ZntR, the bacterial target: MRISEVAKAADVGVETVRFYERRGLIRQPMRPANGGFRSYPETVVLQIRFIREAQELGFSLGEIEDLLSLRSEPDTDCGKIRLRALAKRDDVDFKIKRLRRIRATLTKLIDACPGKGALEYCSIIEAMEPSARVDAEPGGTNGKRRNGRS

Starting minibinder, 74 residues: PPLSKEEQLEELSRRIRELGEEGLRAEAELDELERRAGSGADEEEVRAMEAAAEDAFDAMSDVLFDEYFPVLDR

In silico complex, binder last:
């Protein structure tokens, strides 16, 4: 397959294929001595799809390189792969929690803003200025959890 | 004034895209030539068009690694 055919089959740009080659995630074929295109094995499409799916799950390219290295080792235990997935899930859980706090803060600021008037009285602008603070939660939970605000 | 990191990356991304598109155009022109001429396509012309496509993709890679990555990693 030519690089353009690989890119199309994997639903990526040609620059993405070259990027993965340079990062050592896939091997670059030699350019033929007498002309012609670099010939990629069809398995490269599957390798690129794996890399893409892992990136969509939030793995960095360094983490994906680590996963690919572990897959190549004859003694790789599924437990090592599972530990990587657990760490990734924890990273994702942290991001979800942070995004929920951001959404709650924006909701509270929007609800407090009259939608017009002088900017010095705009709650949204005040929240963005240094030393300004607005509660992130759109109302308190009871004392059952100490953390209604963080 | 010097370009910001973001402005440099945007310009380099544009150059990378343009070189990749140049390679794809060369491939499309070759495919059209071979479709029209079949086994009668001039071998030197075919090799020149193949070289043009691979040269464009290699130039794209050079910009990506020699210029884009150094800026990104700063």
């Amino acid at each position: 397959m030519r690089i353009s055919e690989v890119a199309k089959a994997a639903d990526v740009g040609v620059e993405t294929v070259r990027f993965y080659e340079r990062r050592g995630l896939i091997r670059q074929p030699m350019r033929p001595a007498n002309g012609g295109f670099r010939s990629y094995p069809e398995t490269v499409v599957l390798q690129i799809r794996f890399i893409r799916e892992a990136q969509e799950l939030g793995f960095s390219l360094g983490e994906i390189e680590d996963l690919l290295s572990l897959r190549s080792e004859p003694d790789t235990d599924c437990g090592k792969i599972r530990l990587r997935a657990l760490a990734k899930r924890d990273d994702v859980d942290f991001k979800i929690k942070r995004l929920r706090r951001i959404r709650a803060t924006l909701t509270k600021l929007i609800d407090a803003c009259p939608g017009k008037g002088a900017l010095e009285y705009c709650s949204i602008i005040e929240a963005m200025e240094p030393s300004a603070r607005v509660d992130a939660e759109p109302g308190g939970t009871n004392g059952k959890r100490r953390n209604g605000r963080s | 004034p010097p370009l910001s990191k973001e402005e440099q990356l945007e310009e380099l991304s544009r150059r990378i895209r343009e070189l990749g598109e140049e390679g794809l155009r060369a491939e499309a022109e070759l495919d059209e030539l071979e479709r029209r001429a079949g086994s009668g396509a001039d071998e030197e012309e075919v090799r020149a068009m193949e070289a043009a496509a691979e040269d464009a993709f290699d130039a794209m890679s050079d910009v990506l690694f020699d210029e884009y990555f150094p800026v990104l990693d700063r």

The site on ZntR is rich in arginine. Its helices present Ile3, Ser4, Val14, Glu15, Arg18, Phe19, Arg22 and Arg23, while its loops supply Arg2, Gln28, Arg31 and Asn34 through Arg38. The binder meets it with two helices. All structures and binding effects here are computed by a model, not measured.

## Step 1

Q: Binder Leu30, in helix 1, rests on target Phe37. Glu54, in helix 2, forms salt bridges with target Arg18 and Arg38, hydrogen-bonds to Arg38's backbone and touches Arg31 and Phe37. Does L30E+E54W preserve, improve or reduce binding?

A: Predicted binding is sharply reduced, with no reliable placement. Trading an arginine partner for a bulky ring probably hurts, as may putting charge against Phe37.

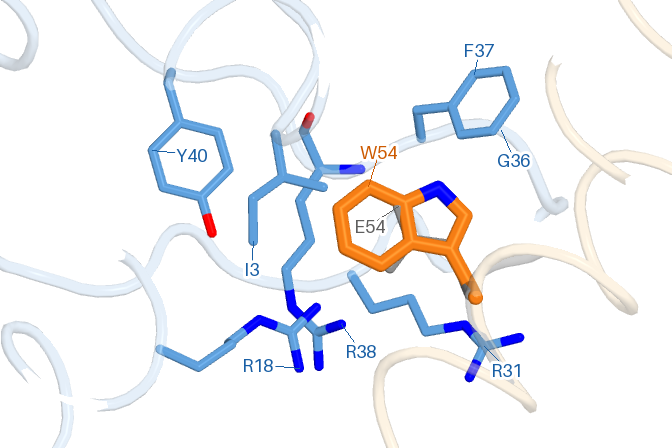
E54W (old side chain gray, new orange, target blue) is overlaid on the earlier pose near target Arg18, Phe37 and Arg38. Throughout, dashed lines are the polar contacts of just the one model drawn; the description keeps to bonds found in a majority of the models.

## Step 2

Q: In binder helix 2, Asp58 pairs with target Arg18, Arg31 and Arg38, and Ser61 hydrogen-bonds to Arg18. Should I worry about D58R+S61Y?

A: Yes, binding is predicted to worsen greatly, and the pose is uncertain. The target's arginines likely repel the new one, and tyrosine may crowd Arg18.

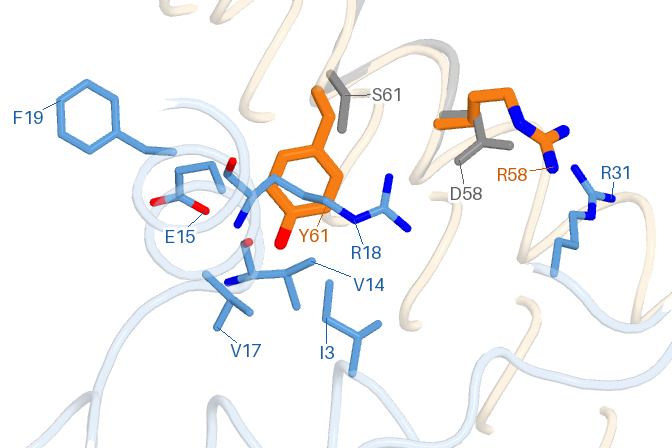
D58R+S61Y is overlaid on the earlier pose near target Arg18 and Arg31.

## Step 3

Q: Binder Ala51 hydrogen-bonds through its backbone to target Arg31, and Leu64, further along helix 2, grazes target Glu15 and Phe19. Is A51L+L64F an upgrade over the current lead?

A: No, it's a predicted downgrade. Leu51 keeps the bond and reaches target Gly35, while Phe64 settles against Phe19. These contacts don't explain the decline.

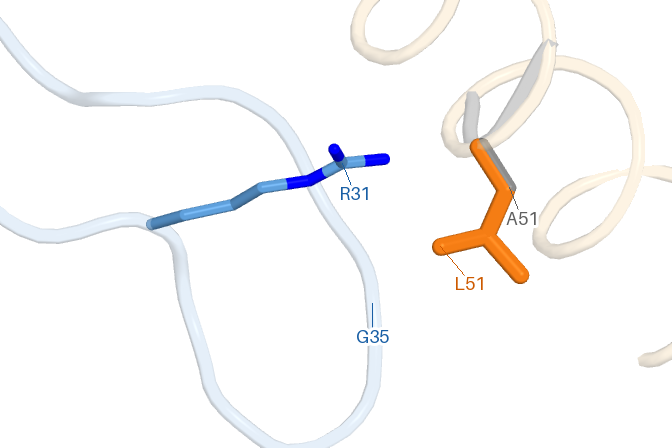
A51L appears with target Arg31 and Gly35.

## Step 4

Q: Binder Glu50, in helix 2, lies against target Gly36 and Phe37, hydrogen-bonding to Gly36's backbone. Glu54 bridges target Arg18 and Arg38. How does binding fare with E50M+E54D?

A: It falls steeply in the model, which cannot place the binder confidently. Methionine lacks the carboxylate for that hydrogen bond, and aspartate, though acidic, may be too short.

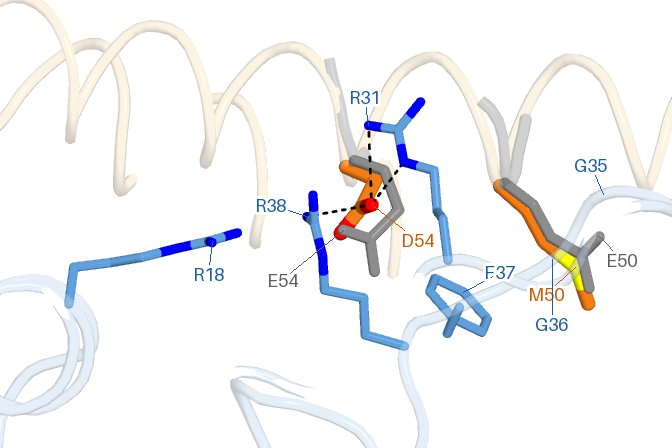
E50M+E54D appears with target Arg18, Gly36, Phe37 and Arg38.

## Step 5

Q: Binder Ala53 and its arginine-pairing neighbor Glu54 both touch target Phe37. Could A53T+E54M wreck binding?

A: Yes, a large loss is predicted, without a dependable pose. Methionine offers length but no charge, and branched threonine may suit the helix poorly.

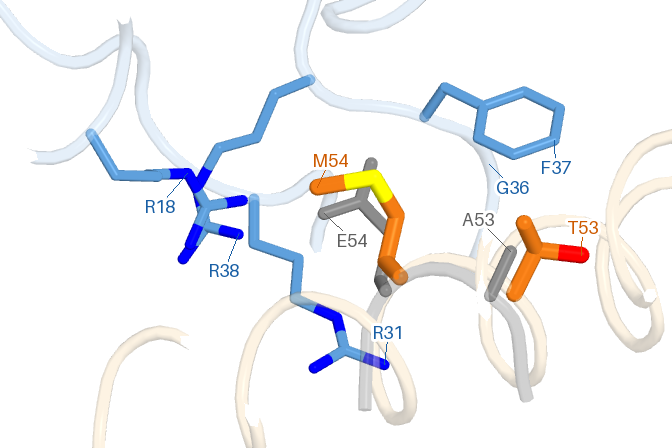
A53T+E54M is overlaid on the earlier pose near target Phe37 and Arg38.

## Step 6

Q: Binder Asp31, in helix 1, pairs with target Arg2. Phe65, in helix 2, lies across target Arg18, Phe19 and Arg22. Does D31W+F65Q beat the current lead?

A: No, it's a major predicted downgrade with unresolved docking. Losing the salt bridge, the nonpolar packing or both could be responsible.

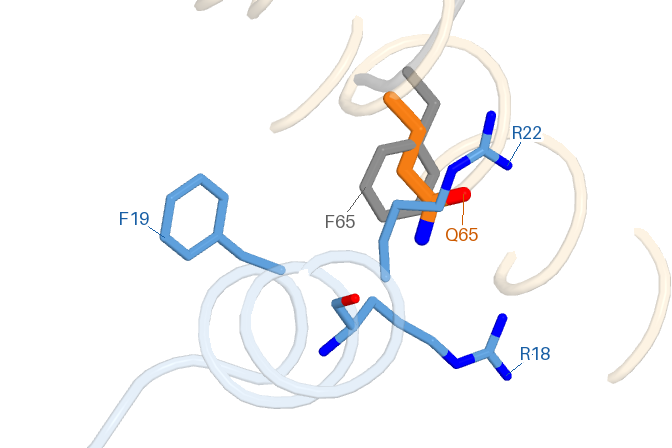
F65Q is overlaid on the earlier pose near target Arg18, Phe19 and Arg22.

## Step 7

Q: Binder Glu27, in helix 1, pairs with target Arg2, hydrogen-bonds to Ser4 and touches Phe37. Glu54 engages target Arg18 and Arg38. Is binding preserved, improved or reduced by E27D+E54K?

A: Greatly reduced, the model predicts, and no convincing pose emerges. Lysine probably repels the arginines, while Asp27 may fall short of its partners.

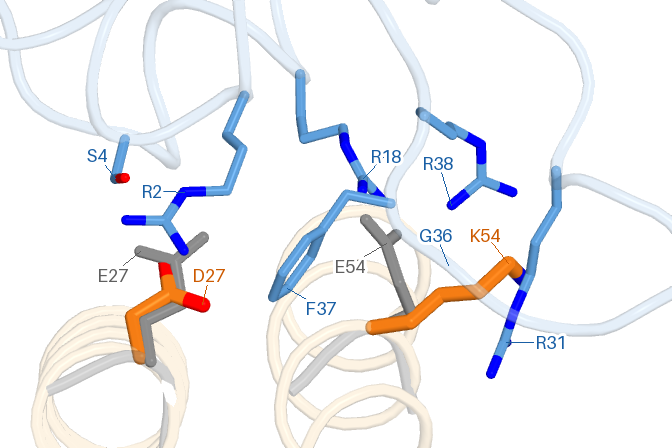
E27D+E54K is overlaid on the earlier pose near target Arg2, Ser4, Arg18 and Arg38.

## Step 8

Q: Binder Leu30 contacts target Phe37, and Asp55, in helix 2, pairs with target Arg31. Is L30Q+D55E cause for concern?

A: Yes, predicted binding is much worse. Gln30 only brushes Arg2 and Phe37, and Glu55 has no lasting partner. Binder Ala51 loses its bond to Arg31, though Leu24 gains target Ser4. Phe37 may need a nonpolar neighbor, and the right charge at 55 seems insufficient by itself.

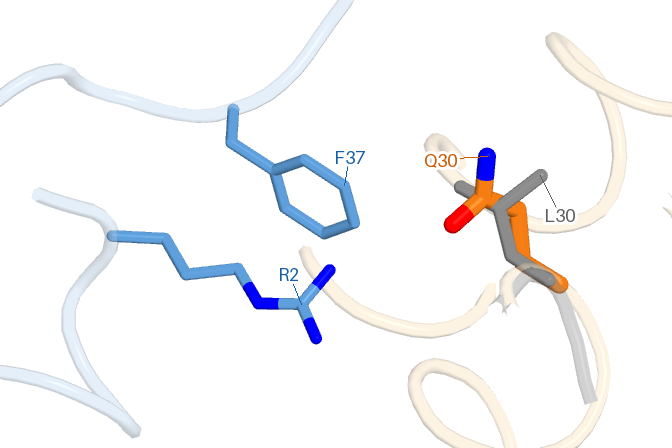
L30Q appears with target Arg2 and Phe37.

## Step 9

Q: Binder Glu50 holds target Gly36's backbone. Phe57, in helix 2, nestles against target Ile3 and Val14, with a backbone hydrogen bond to Arg18. Is E50V+F57W an upgrade?

A: No, it's a steep predicted downgrade, and the placement is unreliable. Valine's side chain cannot hydrogen-bond, and tryptophan may be too large here.

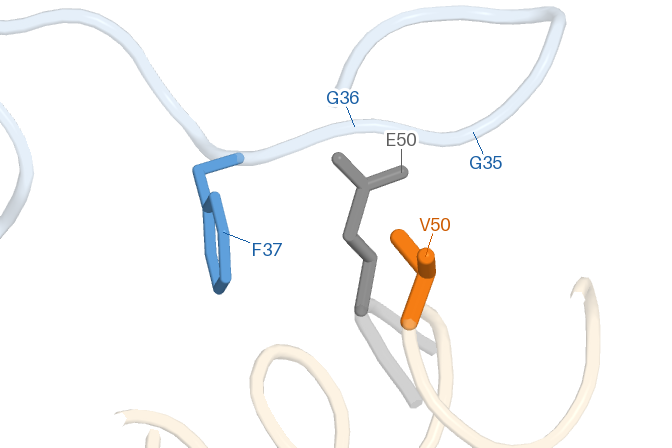
E50V is overlaid on the earlier pose near target Gly36 and Phe37.

## Step 10

Q: Binder Gly20, in helix 1, has no regular partner, while Phe65 covers target Arg18, Phe19 and Arg22. What does G20A+F65L do to binding?

A: Predicted binding improves, making this the current lead. Ala20 skims target Glu15 and Leu65 skims Arg22. Binder Leu24, Ser61 and Leu64 gain packing against target Val14, Arg22 and Arg18, respectively. Alanine may steady the helix, or leucine may let its neighbors settle closer.

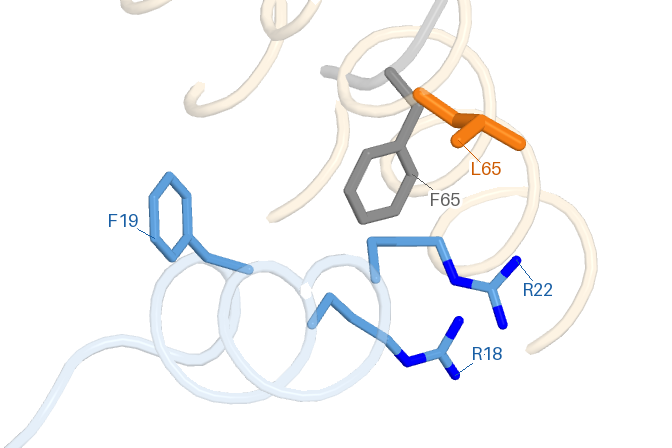
F65L appears with target Arg18, Phe19 and Arg22.

## Step 11

Q: Binder Arg17, in helix 1, now pairs with target Glu15, and Leu64 leans on target Arg18 and Phe19. Should R17Y+L64G worry me?

A: Yes, binding is expected to worsen badly, with no trustworthy pose. Tyrosine gives up the charge pair, while glycine removes packing and may loosen helix 2.

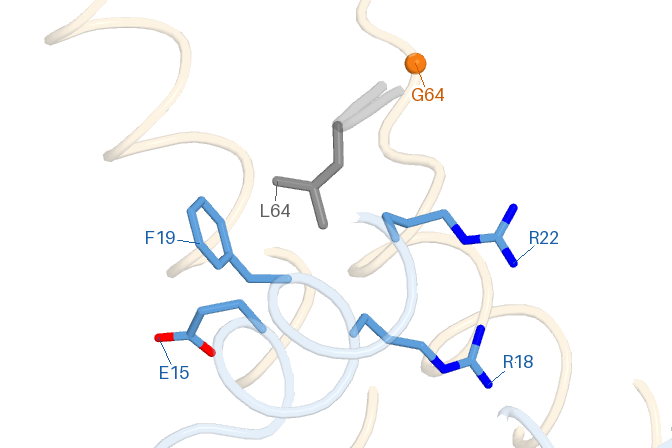
L64G is overlaid on the earlier pose near target Arg18 and Phe19.

## Step 12

Q: Binder Phe57 sits on target Ile3 and Val14, and Leu65 lightly touches target Arg22. Does F57H+L65F improve on the current lead?

A: No, it's a large predicted downgrade. His57 keeps the same partners, and Phe65 regains its original ones. However, binder Leu24 and Ser61 lose their new packing, and Glu50 loses its bond to target Gly36. Histidine may be too polar, or the restored phenylalanine may disturb the fit.

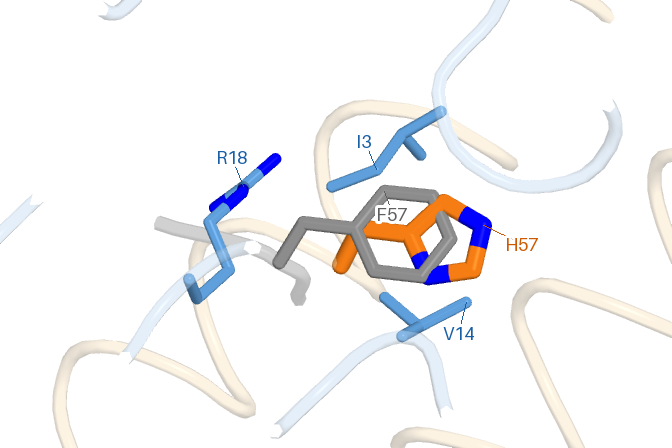
F57H appears with target Ile3, Val14 and Arg18.

## Step 13

Q: Binder Ile16, in helix 1, grazes target Glu15. Phe57 contacts target Ile3 and Val14 and bonds through its backbone to Arg18. Does I16L+F57Y preserve, improve or reduce binding?

A: It improves predicted binding and becomes the current lead. Leu16 still grazes Glu15, and Tyr57 keeps the packing without the backbone bond. Binder Arg17, Ala20 and Leu64 gain packing on target Glu15, Val14 and Arg22, respectively. Leu24 leaves Val14, and Glu54 and Asp58 stop pairing with Arg18. The added packing may outweigh these losses, but neither edit can be credited alone.

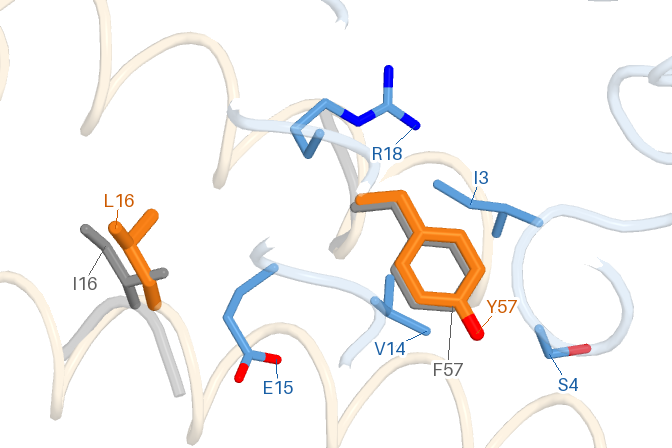
I16L+F57Y appears with target Ile3, Val14, Glu15 and Arg18.

## Step 14

Q: Binder Glu50 bonds to target Gly36, and Asp58 pairs with target Arg31 and Arg38. Might E50M+D58N wreck binding?

A: Yes, the model predicts a severe loss and an uncertain pose. Both edits remove a carboxylate from an arginine-rich site, a plausible cause.

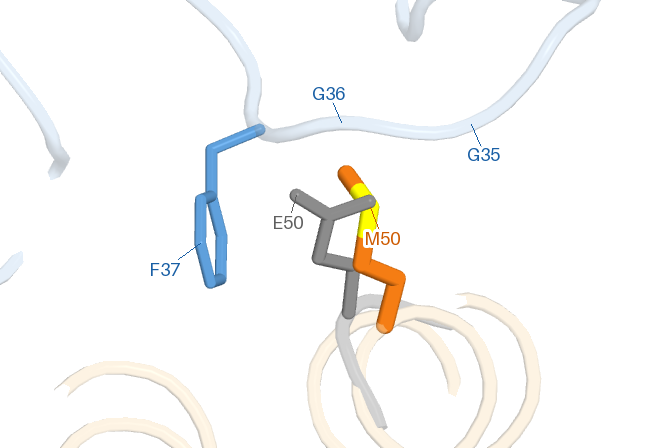
E50M is overlaid on the earlier pose near target Gly36 and Phe37.

## Step 15

Q: Binder Glu45, in helix 2, makes no sustained target contact, whereas Asp58 bridges target Arg31 and Arg38. Is E45R+D58N an upgrade?

A: No, it's a big predicted downgrade, with placement in doubt. Asparagine keeps aspartate's size but cannot form salt bridges, and Arg45 may add unwelcome positive charge.

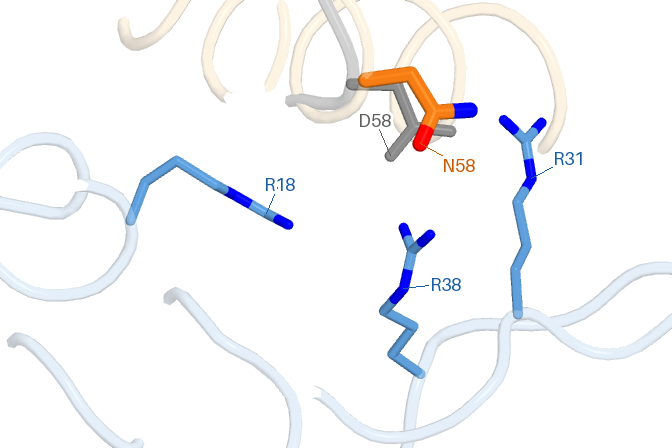
D58N is overlaid on the earlier pose near target Arg31 and Arg38.

## Step 16

Q: In binder helix 2, Arg47 hydrogen-bonds to target Asn34's backbone, and Leu65 now rests on target Arg22. How does binding respond to R47I+L65Q?

A: Predicted binding drops sharply. The pose shifts, and neither new residue holds a contact. Binder Leu24 leaves target Ser4, and Glu50 loses its bond to Gly36. The edits probably release anchors toward both ends of the helix.

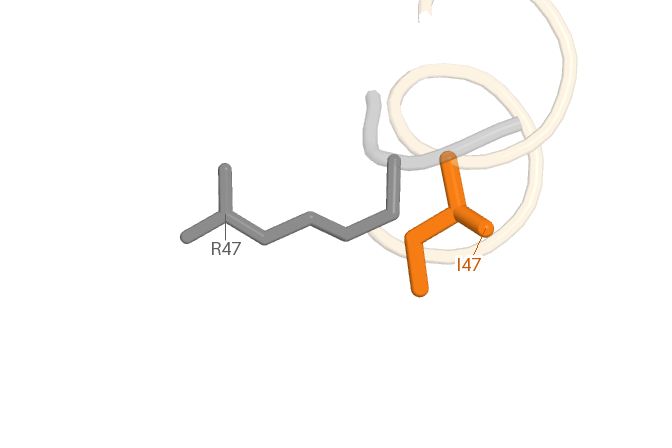
R47I appears with the old binder overlaid on the new pose and no target residue near enough to draw.

## Step 17

Q: Binder Asp58 pairs with target Arg31 and Arg38, while Glu67, in helix 2, has no stable partner. Should I be wary of D58N+E67Q?

A: Yes, binding is predicted to worsen greatly, with no dependable pose. D58N fares badly alongside each companion edit, which implicates its lost charge, although it is never tested alone.

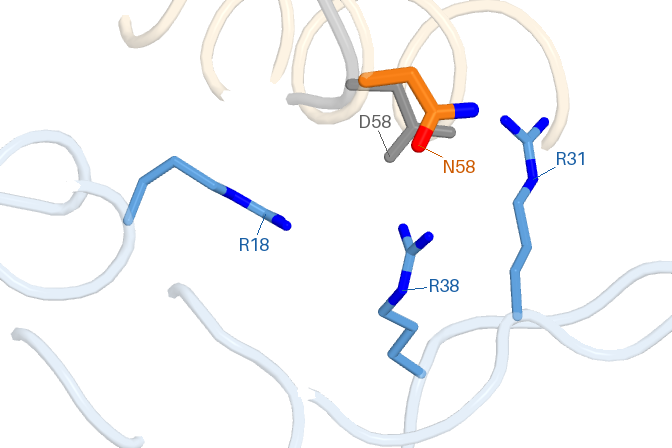
D58N is overlaid on the earlier pose near target Arg18, Arg31 and Arg38.

## The overall best design

Step 13's design carries I16L+G20A+F57Y+F65L. Its modelled interface is confident, and its predicted binding far exceeds the start's.

Final sequence: PPLSKEEQLEELSRRLRELAEEGLRAEAELDELERRAGSGADEEEVRAMEAAAEDAYDAMSDVLLDEYFPVLDR

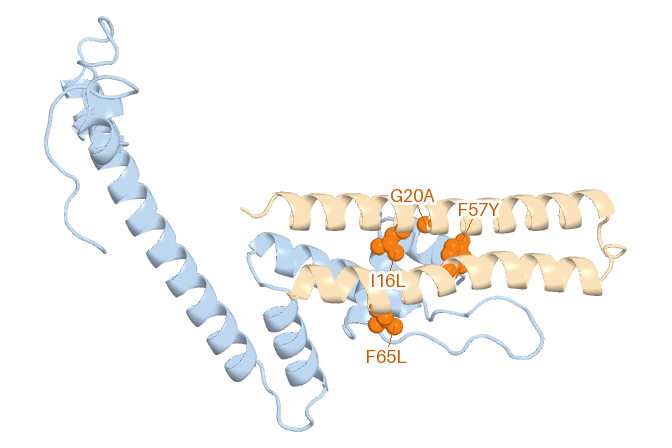
The final complex shows the target in pale blue, the binder in pale orange and changed side chains as orange spheres.

## What ZntR wants

The predictions favor acids facing the target's arginines: binder Glu27 and Asp31 at Arg2, and Glu54, Asp55 and Asp58 around Arg31 and Arg38. Binder Arg47 and Glu50 supply hydrogen bonds to the target's loop backbone.

They also favor nonpolar packing: binder Leu30 on target Phe37, Tyr57 on Ile3 and Val14, and Ala20 on Val14. Binder Met60, Leu64, Leu65, Tyr68, Phe69 and Leu72 cover the target helix from Val14 to Arg23, where binder Asp73 adds a salt bridge.

Because every edit comes paired, individual preferences remain inferences. The predictions discourage neutralizing, reversing or resizing the central acids, glutamine at 30 or 65, histidine or tryptophan at 57, and glycine or phenylalanine at 64.